# Interface chemistry of a minibinder for a MarR family regulator

The target was a DNA-binding MarR family transcriptional regulator from the Terrabacteria group.

Target sequence: MAYENTIENRREIIEMIKDLSNYFTNIRDELCEPYGLSSIQAVIILDVYHHPEARRVTDICKRLHKSTNTISPLINRLVEKGYLKKKVSKEDARSTHVFLTDKTKEMASNILVDVSDYTWPFFDSVNDEEFNKVYEALKLLLEVTSEWNI

Starting binder sequence: SKGDPSVEDIRPNTDRFKKTGQISKLNKKLKIARYTAIVKRKDASPELVEAARALLAVLRAIR

All structures came from modelling, and the effects on binding were predicted from them rather than measured.

## Helix 2 and the surface around target Y118

The first variant carried L26->K in binder helix 2, where the leucine had rested against target Y118. The predicted verdict was an impaired binder, so the starting design was kept. The variant could not be placed reliably on the target. In this setting, the nonpolar contact with Y118 may have been hard to spare.

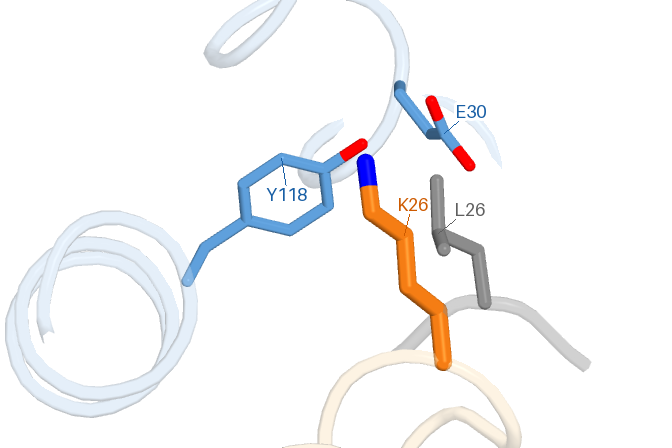
L26->K laid onto the earlier pose, with the old side chain in gray, the new one in orange, and target E30 and Y118 in blue. The close-ups each come from a single predicted structure, whose polar contacts are dashed; the text goes by what most predictions agree on, which may be fewer bonds.

L30->N/R34->Q/A37->I altered one face of helix 2. Binder L30 had touched target Y118, and A37 had touched W120. R34 had lain against target D117 and W120, with a salt bridge to D117 and a hydrogen bond to S116. The change was predicted to hurt binding, and no dependable pose emerged. Lost nonpolar packing and a lost charge pair were both plausible causes.

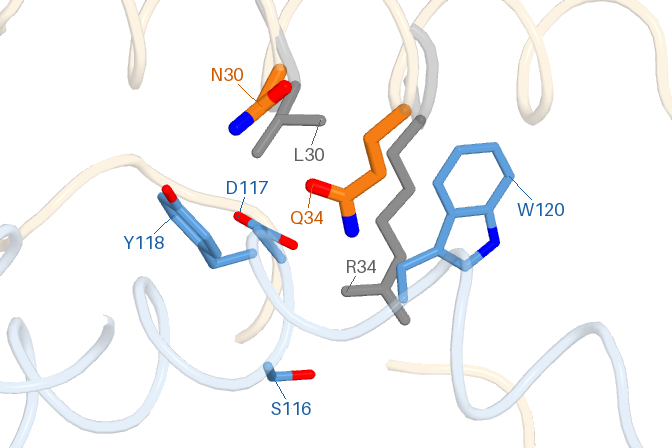
R34->Q and L30->N overlaid on the earlier pose, beside target S116, D117, Y118 and W120.

In N13->M/L30->Q/K31->Q, binder N13 of helix 1 had only grazed target N110, V113 and D114. L30 had met Y118, and K31 had formed salt bridges with D114 and D117. Against the best design so far, the variant lost on predicted affinity. Its contacts were uncertain, but glutamine offers neither leucine's hydrophobic surface nor lysine's charge, and either loss could have mattered.

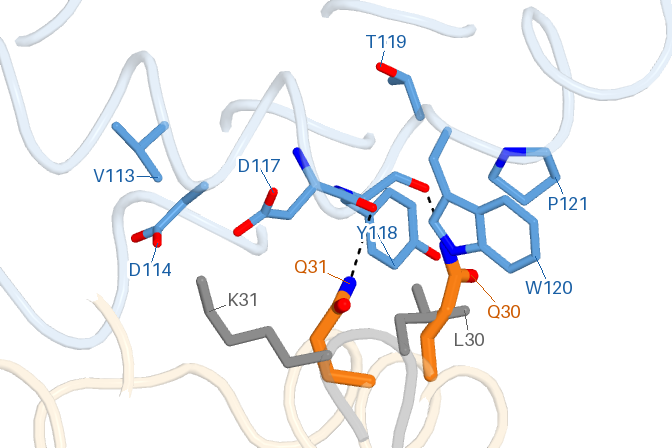
K31->Q and L30->Q near target D114, D117, Y118 and W120.

L30->Y put an aromatic ring in place of the binder leucine that had leaned on target Y118. Under this replacement, computed affinity went down. No trustworthy structure showed where the ring went, though it may have been too bulky or rigid for the site.

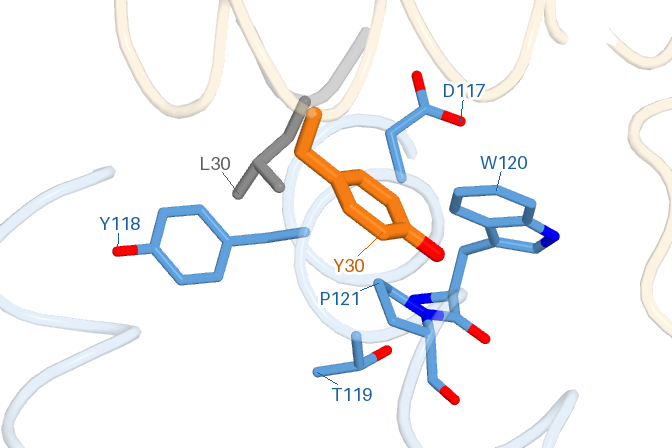
L30->Y on the earlier pose, with target residues D117 through P121.

## The connecting loop and its flanking helices

Q22->M changed a binder loop residue that had made no lasting contact with the target. The predicted consequence was roughly preserved binding, and the replacement was not carried forward. The methionine's contacts could not be established, but the result suggested that the glutamine had contributed little.

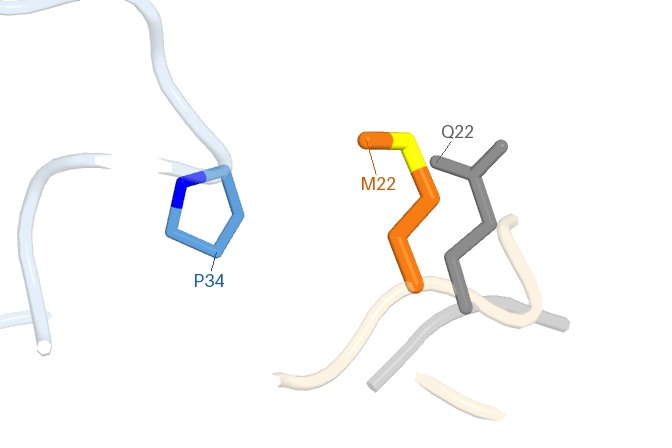
Q22->M beside target P34.

R16->H/L26->M/K31->R involved both helices. Binder R16 had hydrogen-bonded to target Y35, touched N110 and paired with D114. L26 had met Y118, while K31 had paired with D114 and D117. Predicted affinity decreased relative to the best design so far. The pose was unresolved, and no replacement could be singled out. Keeping position 26 nonpolar and position 31 positive was not enough in this combination.

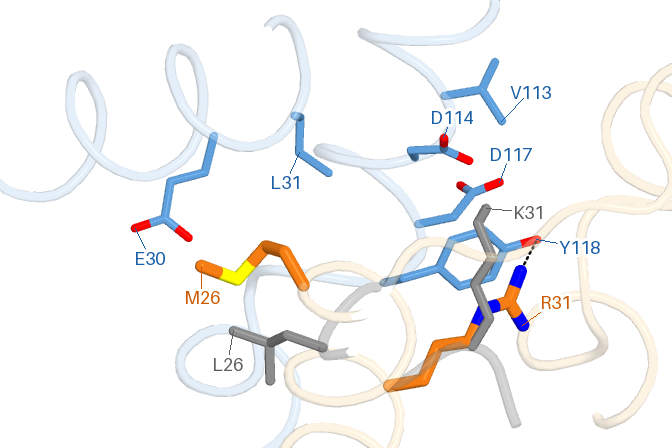
K31->R and L26->M near target E30, L31, D114, D117 and Y118.

L26->R exchanged the binder leucine next to target Y118 for a long, positively charged side chain. The modelled verdict was a poorer binder, with no well-defined placement. As with lysine, a charged group probably failed to make up for the leucine's packing in the starting design.

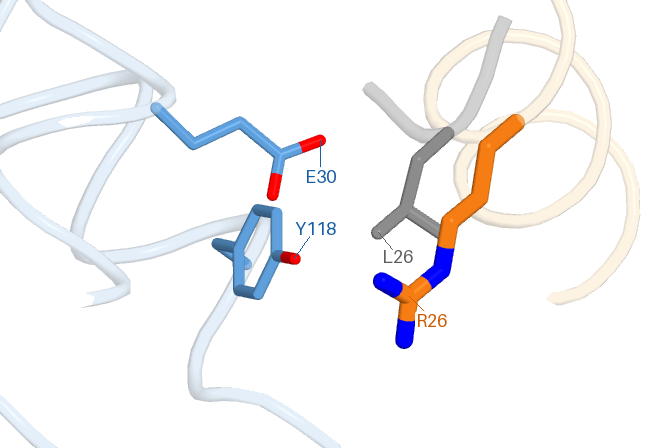
L26->R superimposed on the earlier pose, with target E30 and Y118.

Next came P12->F/L26->I/K31->L. Binder P12 had had no regular partner, L26 had contacted target Y118, and K31 had bridged to D114 and D117. This change was expected to hurt binding. The new contacts remained unknown. One likely cost was that leucine could not pair with the aspartates, although the other replacements may also have contributed.

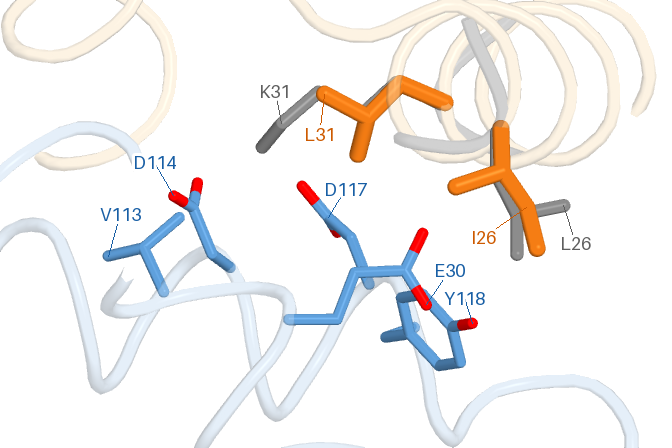
K31->L and L26->I on the earlier pose, near target E30, D114, D117 and Y118.

L26->P placed proline in binder helix 2, at the leucine that had touched target Y118. The variant lost to the best design so far on computed affinity and gave no reliable pose. Proline has less reach than leucine and restricts the backbone, so it may have given up the contact or altered the start of the helix.

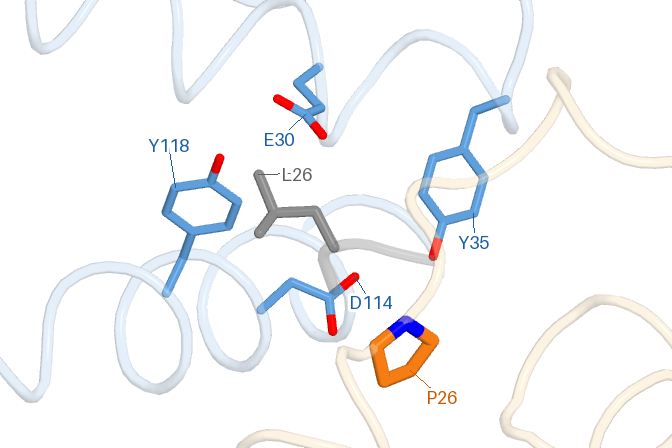
L26->P laid onto the earlier pose, with target E30, Y35, D114 and Y118.

## Helix 2 and the target stretch from D114 to W120

L30->V shortened the binder side chain that had packed against target Y118. With valine there, predicted affinity went down, and the binding geometry was uncertain. Nonpolar character alone seemed insufficient: valine may have fallen short of the target, and its branching near the backbone is less suited to a helix.

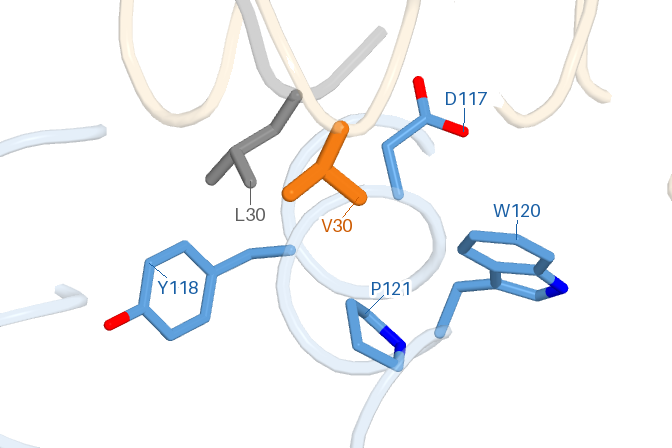
L30->V with target D117, Y118, W120 and P121.

K31->N replaced the binder lysine that had paired with target D114 and D117. The computed consequence was weakened binding. No firm pose was available, but this variant isolated position 31 and suggested that a short, neutral amide could not stand in for a long, positive side chain between the aspartates.

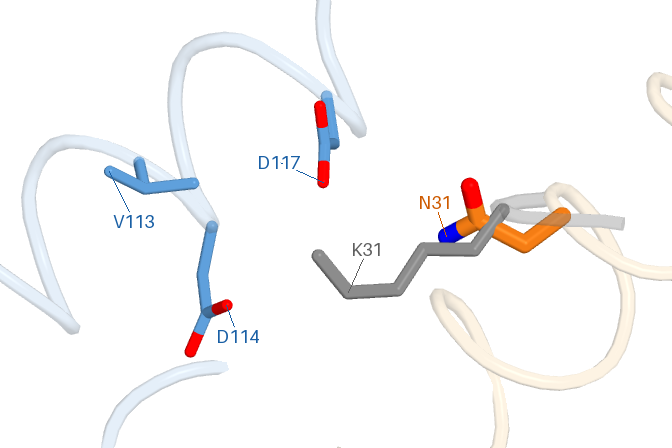
K31->N near target V113, D114 and D117.

In D9->Y/K31->A/R34->H, binder D9 had touched target V113. K31 had paired with D114 and D117, and R34 had engaged S116, D117 and W120. Modelled affinity decreased relative to the best design so far, which was still the starting sequence. The variant's placement was unclear. Alanine is uncharged and histidine mostly so, which probably left the target's acidic patch short of partners.

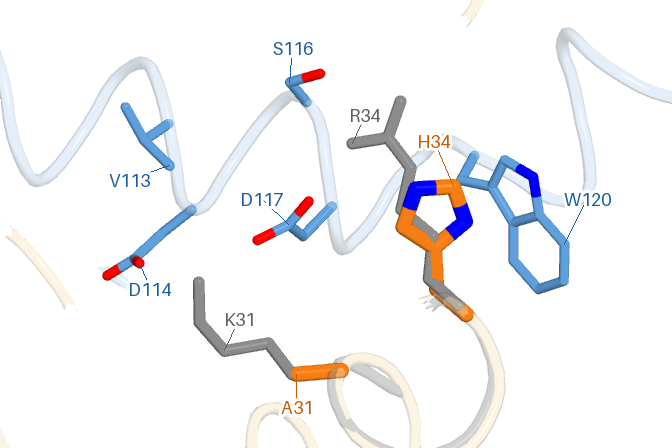
R34->H and K31->A overlaid on the earlier pose, with target D114, S116, D117 and W120.

## Helix 1 and the loop near target Y35

R16->F replaced the binder arginine that had hydrogen-bonded to target Y35, touched N110 and formed a salt bridge with D114. The predicted verdict was a greatly improved binder, and it became the best design so far.

F16 packed against target Y35, E106, M107 and N110. Nearby, binder N13 gained hydrogen bonds to N110 and D114 and a contact with V113, while binder R34 lost its hydrogen bond to S116. The tyrosine ring, the methionine and the carbon atoms of their polar neighbours apparently suited a flat, hydrophobic partner. That packing, with the closer engagement of N13, seemed to outweigh the polar bonds given up.

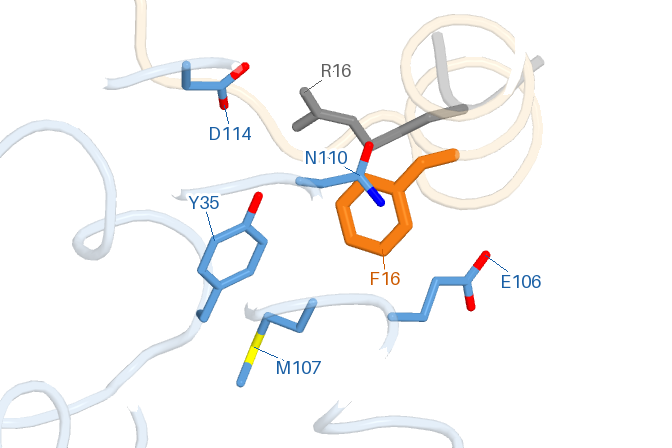
R16->F among target Y35, E106, M107, N110 and D114.

N13->Q/Q22->I/R34->E was made on the F16 design. There, binder N13 had bonded to target N110 and D114 and touched V113, and Q22 had hydrogen-bonded to the P34 backbone and touched target Y35. R34 had paired with D117 and lain against W120. The change was predicted to hurt binding severely, and no credible pose was found. Glutamate may have repelled D117, and the longer amide at position 13 may have misaligned its hydrogen bonds, but the effects were not separated.

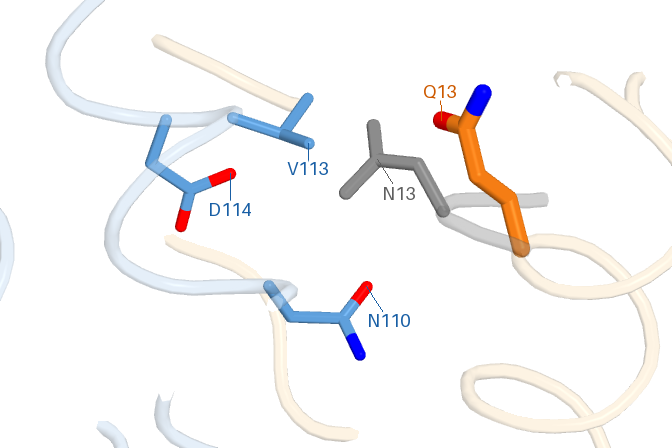
N13->Q with target N110, V113 and D114.

Q22->M was then tried on the F16 design, where the binder glutamine had reached the backbone of target P34 and touched target Y35. It roughly tied with the best design so far on predicted affinity and was not kept. Methionine rested against both residues without the hydrogen bond, so added packing may have offset the lost bond.

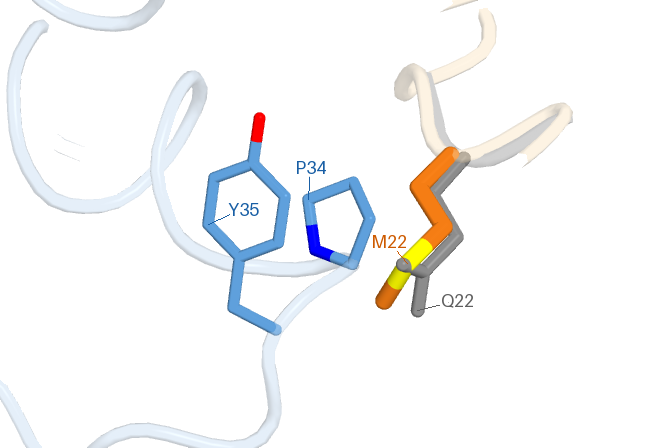
Q22->M beside target P34 and Y35.

In D9->L/Q22->D/Y35->H, binder D9 had contacted target V113, and Q22 had met target P34 and Y35. The binder's own Y35 had packed against and hydrogen-bonded to target D117. Under these replacements, computed affinity went down sharply, and the contacts could not be assigned. Aspartate and histidine are shorter than the residues they replaced and may have missed their partners, though a cost from D9->L was also possible.

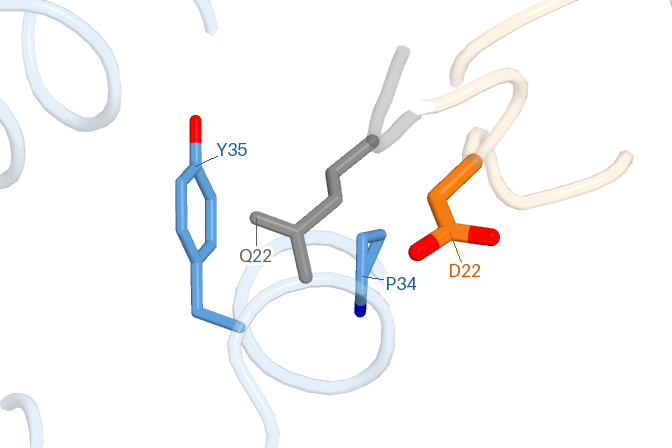
Q22->D near target P34 and Y35.

## The loop and the start of helix 2

S1->Q/L26->K/L30->M was also built on the F16 design. Binder S1 had had no stable contact, L26 had touched target E30 and Y118, and L30 had touched Y118. The predicted consequence was strengthened binding, and all three replacements were carried forward.

Q1 still had no steady partner, K26 rested on E30 alone, and M30 extended across Y118, W120 and P121. Flexible methionine plausibly followed this ring-rich surface better than leucine, but no variant isolated it. L26->K had been unfavorable alone in the starting design; here, F16 or M30 may have made the contact between position 26 and Y118 dispensable.

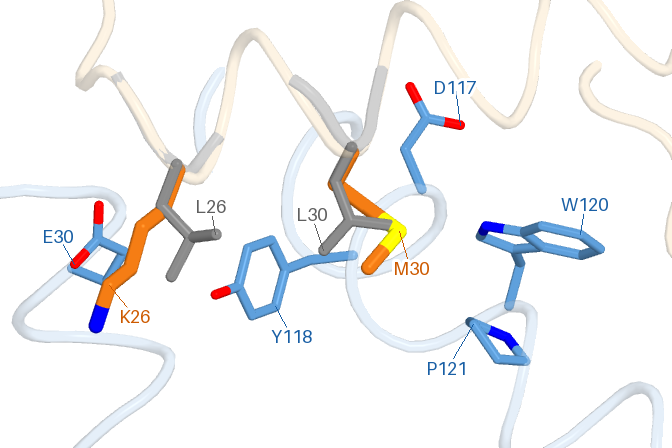
L30->M and L26->K with target E30, D117, Y118, W120 and P121.

F16->R/Q22->I/M30->Y followed. Binder F16 had sat against target Y35, E106, M107 and N110, Q22 against P34 and Y35, and M30 against Y118, W120 and P121. Predicted affinity decreased greatly relative to the best design so far.

R16 touched N110 and paired with D114 but left the rest of the phenylalanine's site. I22 packed against target P34 and Y35 without a hydrogen bond. Y30 bonded to the D117 backbone and touched D117, Y118 and P121, but not W120. Elsewhere, binder G3, K26 and N27 gained interactions with target W120, E30 and Y118, respectively, while binder K2, D9 and N13 lost theirs with D128, V113 and N110. Given the earlier effect of R16->F alone, its reversal probably explained much of the decline.

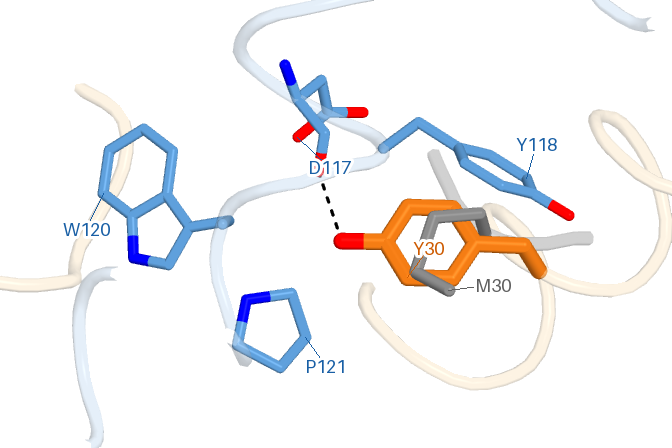
M30->Y with target D117, Y118, W120 and P121.

I23->D changed a binder loop residue that had only brushed target P34. The computed verdict was a badly impaired binder, without a dependable pose. That faint contact did not explain so large an effect. Repulsion from target E30 and E33, or a change in loop shape, remained possibilities.

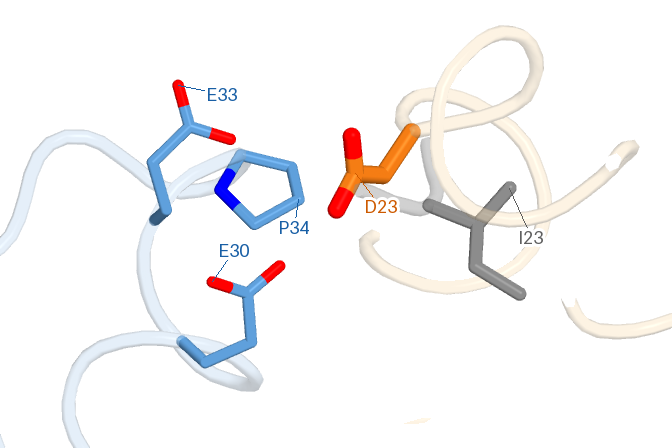
I23->D laid onto the earlier pose, with target E30, E33 and P34.

## The whole interface

The best design overall carried S1->Q/R16->F/L26->K/L30->M. It was predicted to bind far better than the starting design, and its interface was modelled with confidence.

Final binder sequence: QKGDPSVEDIRPNTDFFKKTGQISKKNKKMKIARYTAIVKRKDASPELVEAARALLAVLRAIR

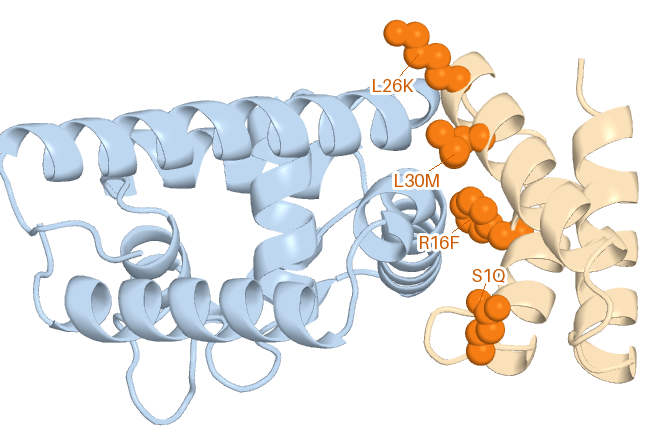
The final complex, with the target in pale blue, the binder in pale orange, and side chains that differ from the start as orange spheres.

The predictions favored hydrophobic anchors on both binder helices. The clearest was phenylalanine at position 16, against target Y35, E106, M107 and N110. Methionine at position 30, across Y118, W120 and P121, was supported only in combination with other replacements.

Around these, the favored design answered the target's acidic residues with positive charges and hydrogen-bond donors. Binder K31 paired with D114 and D117, and R34 with D117. Binder N13 and N27 bonded to D114, and binder Y35 to D117. K2 and K19 paired with target D128 and E106, although neither was varied. Binder position 22 accepted glutamine or methionine, and lysine at position 26 appeared to depend on the rest of the design.

The predictions argued against returning to arginine at binder position 16, placing aspartate at 23, or using valine or tyrosine at 30. Arginine and proline at 26 were also unfavorable in the starting design, and every variant that removed the positive charge at 31 or 34 was predicted to bind more weakly.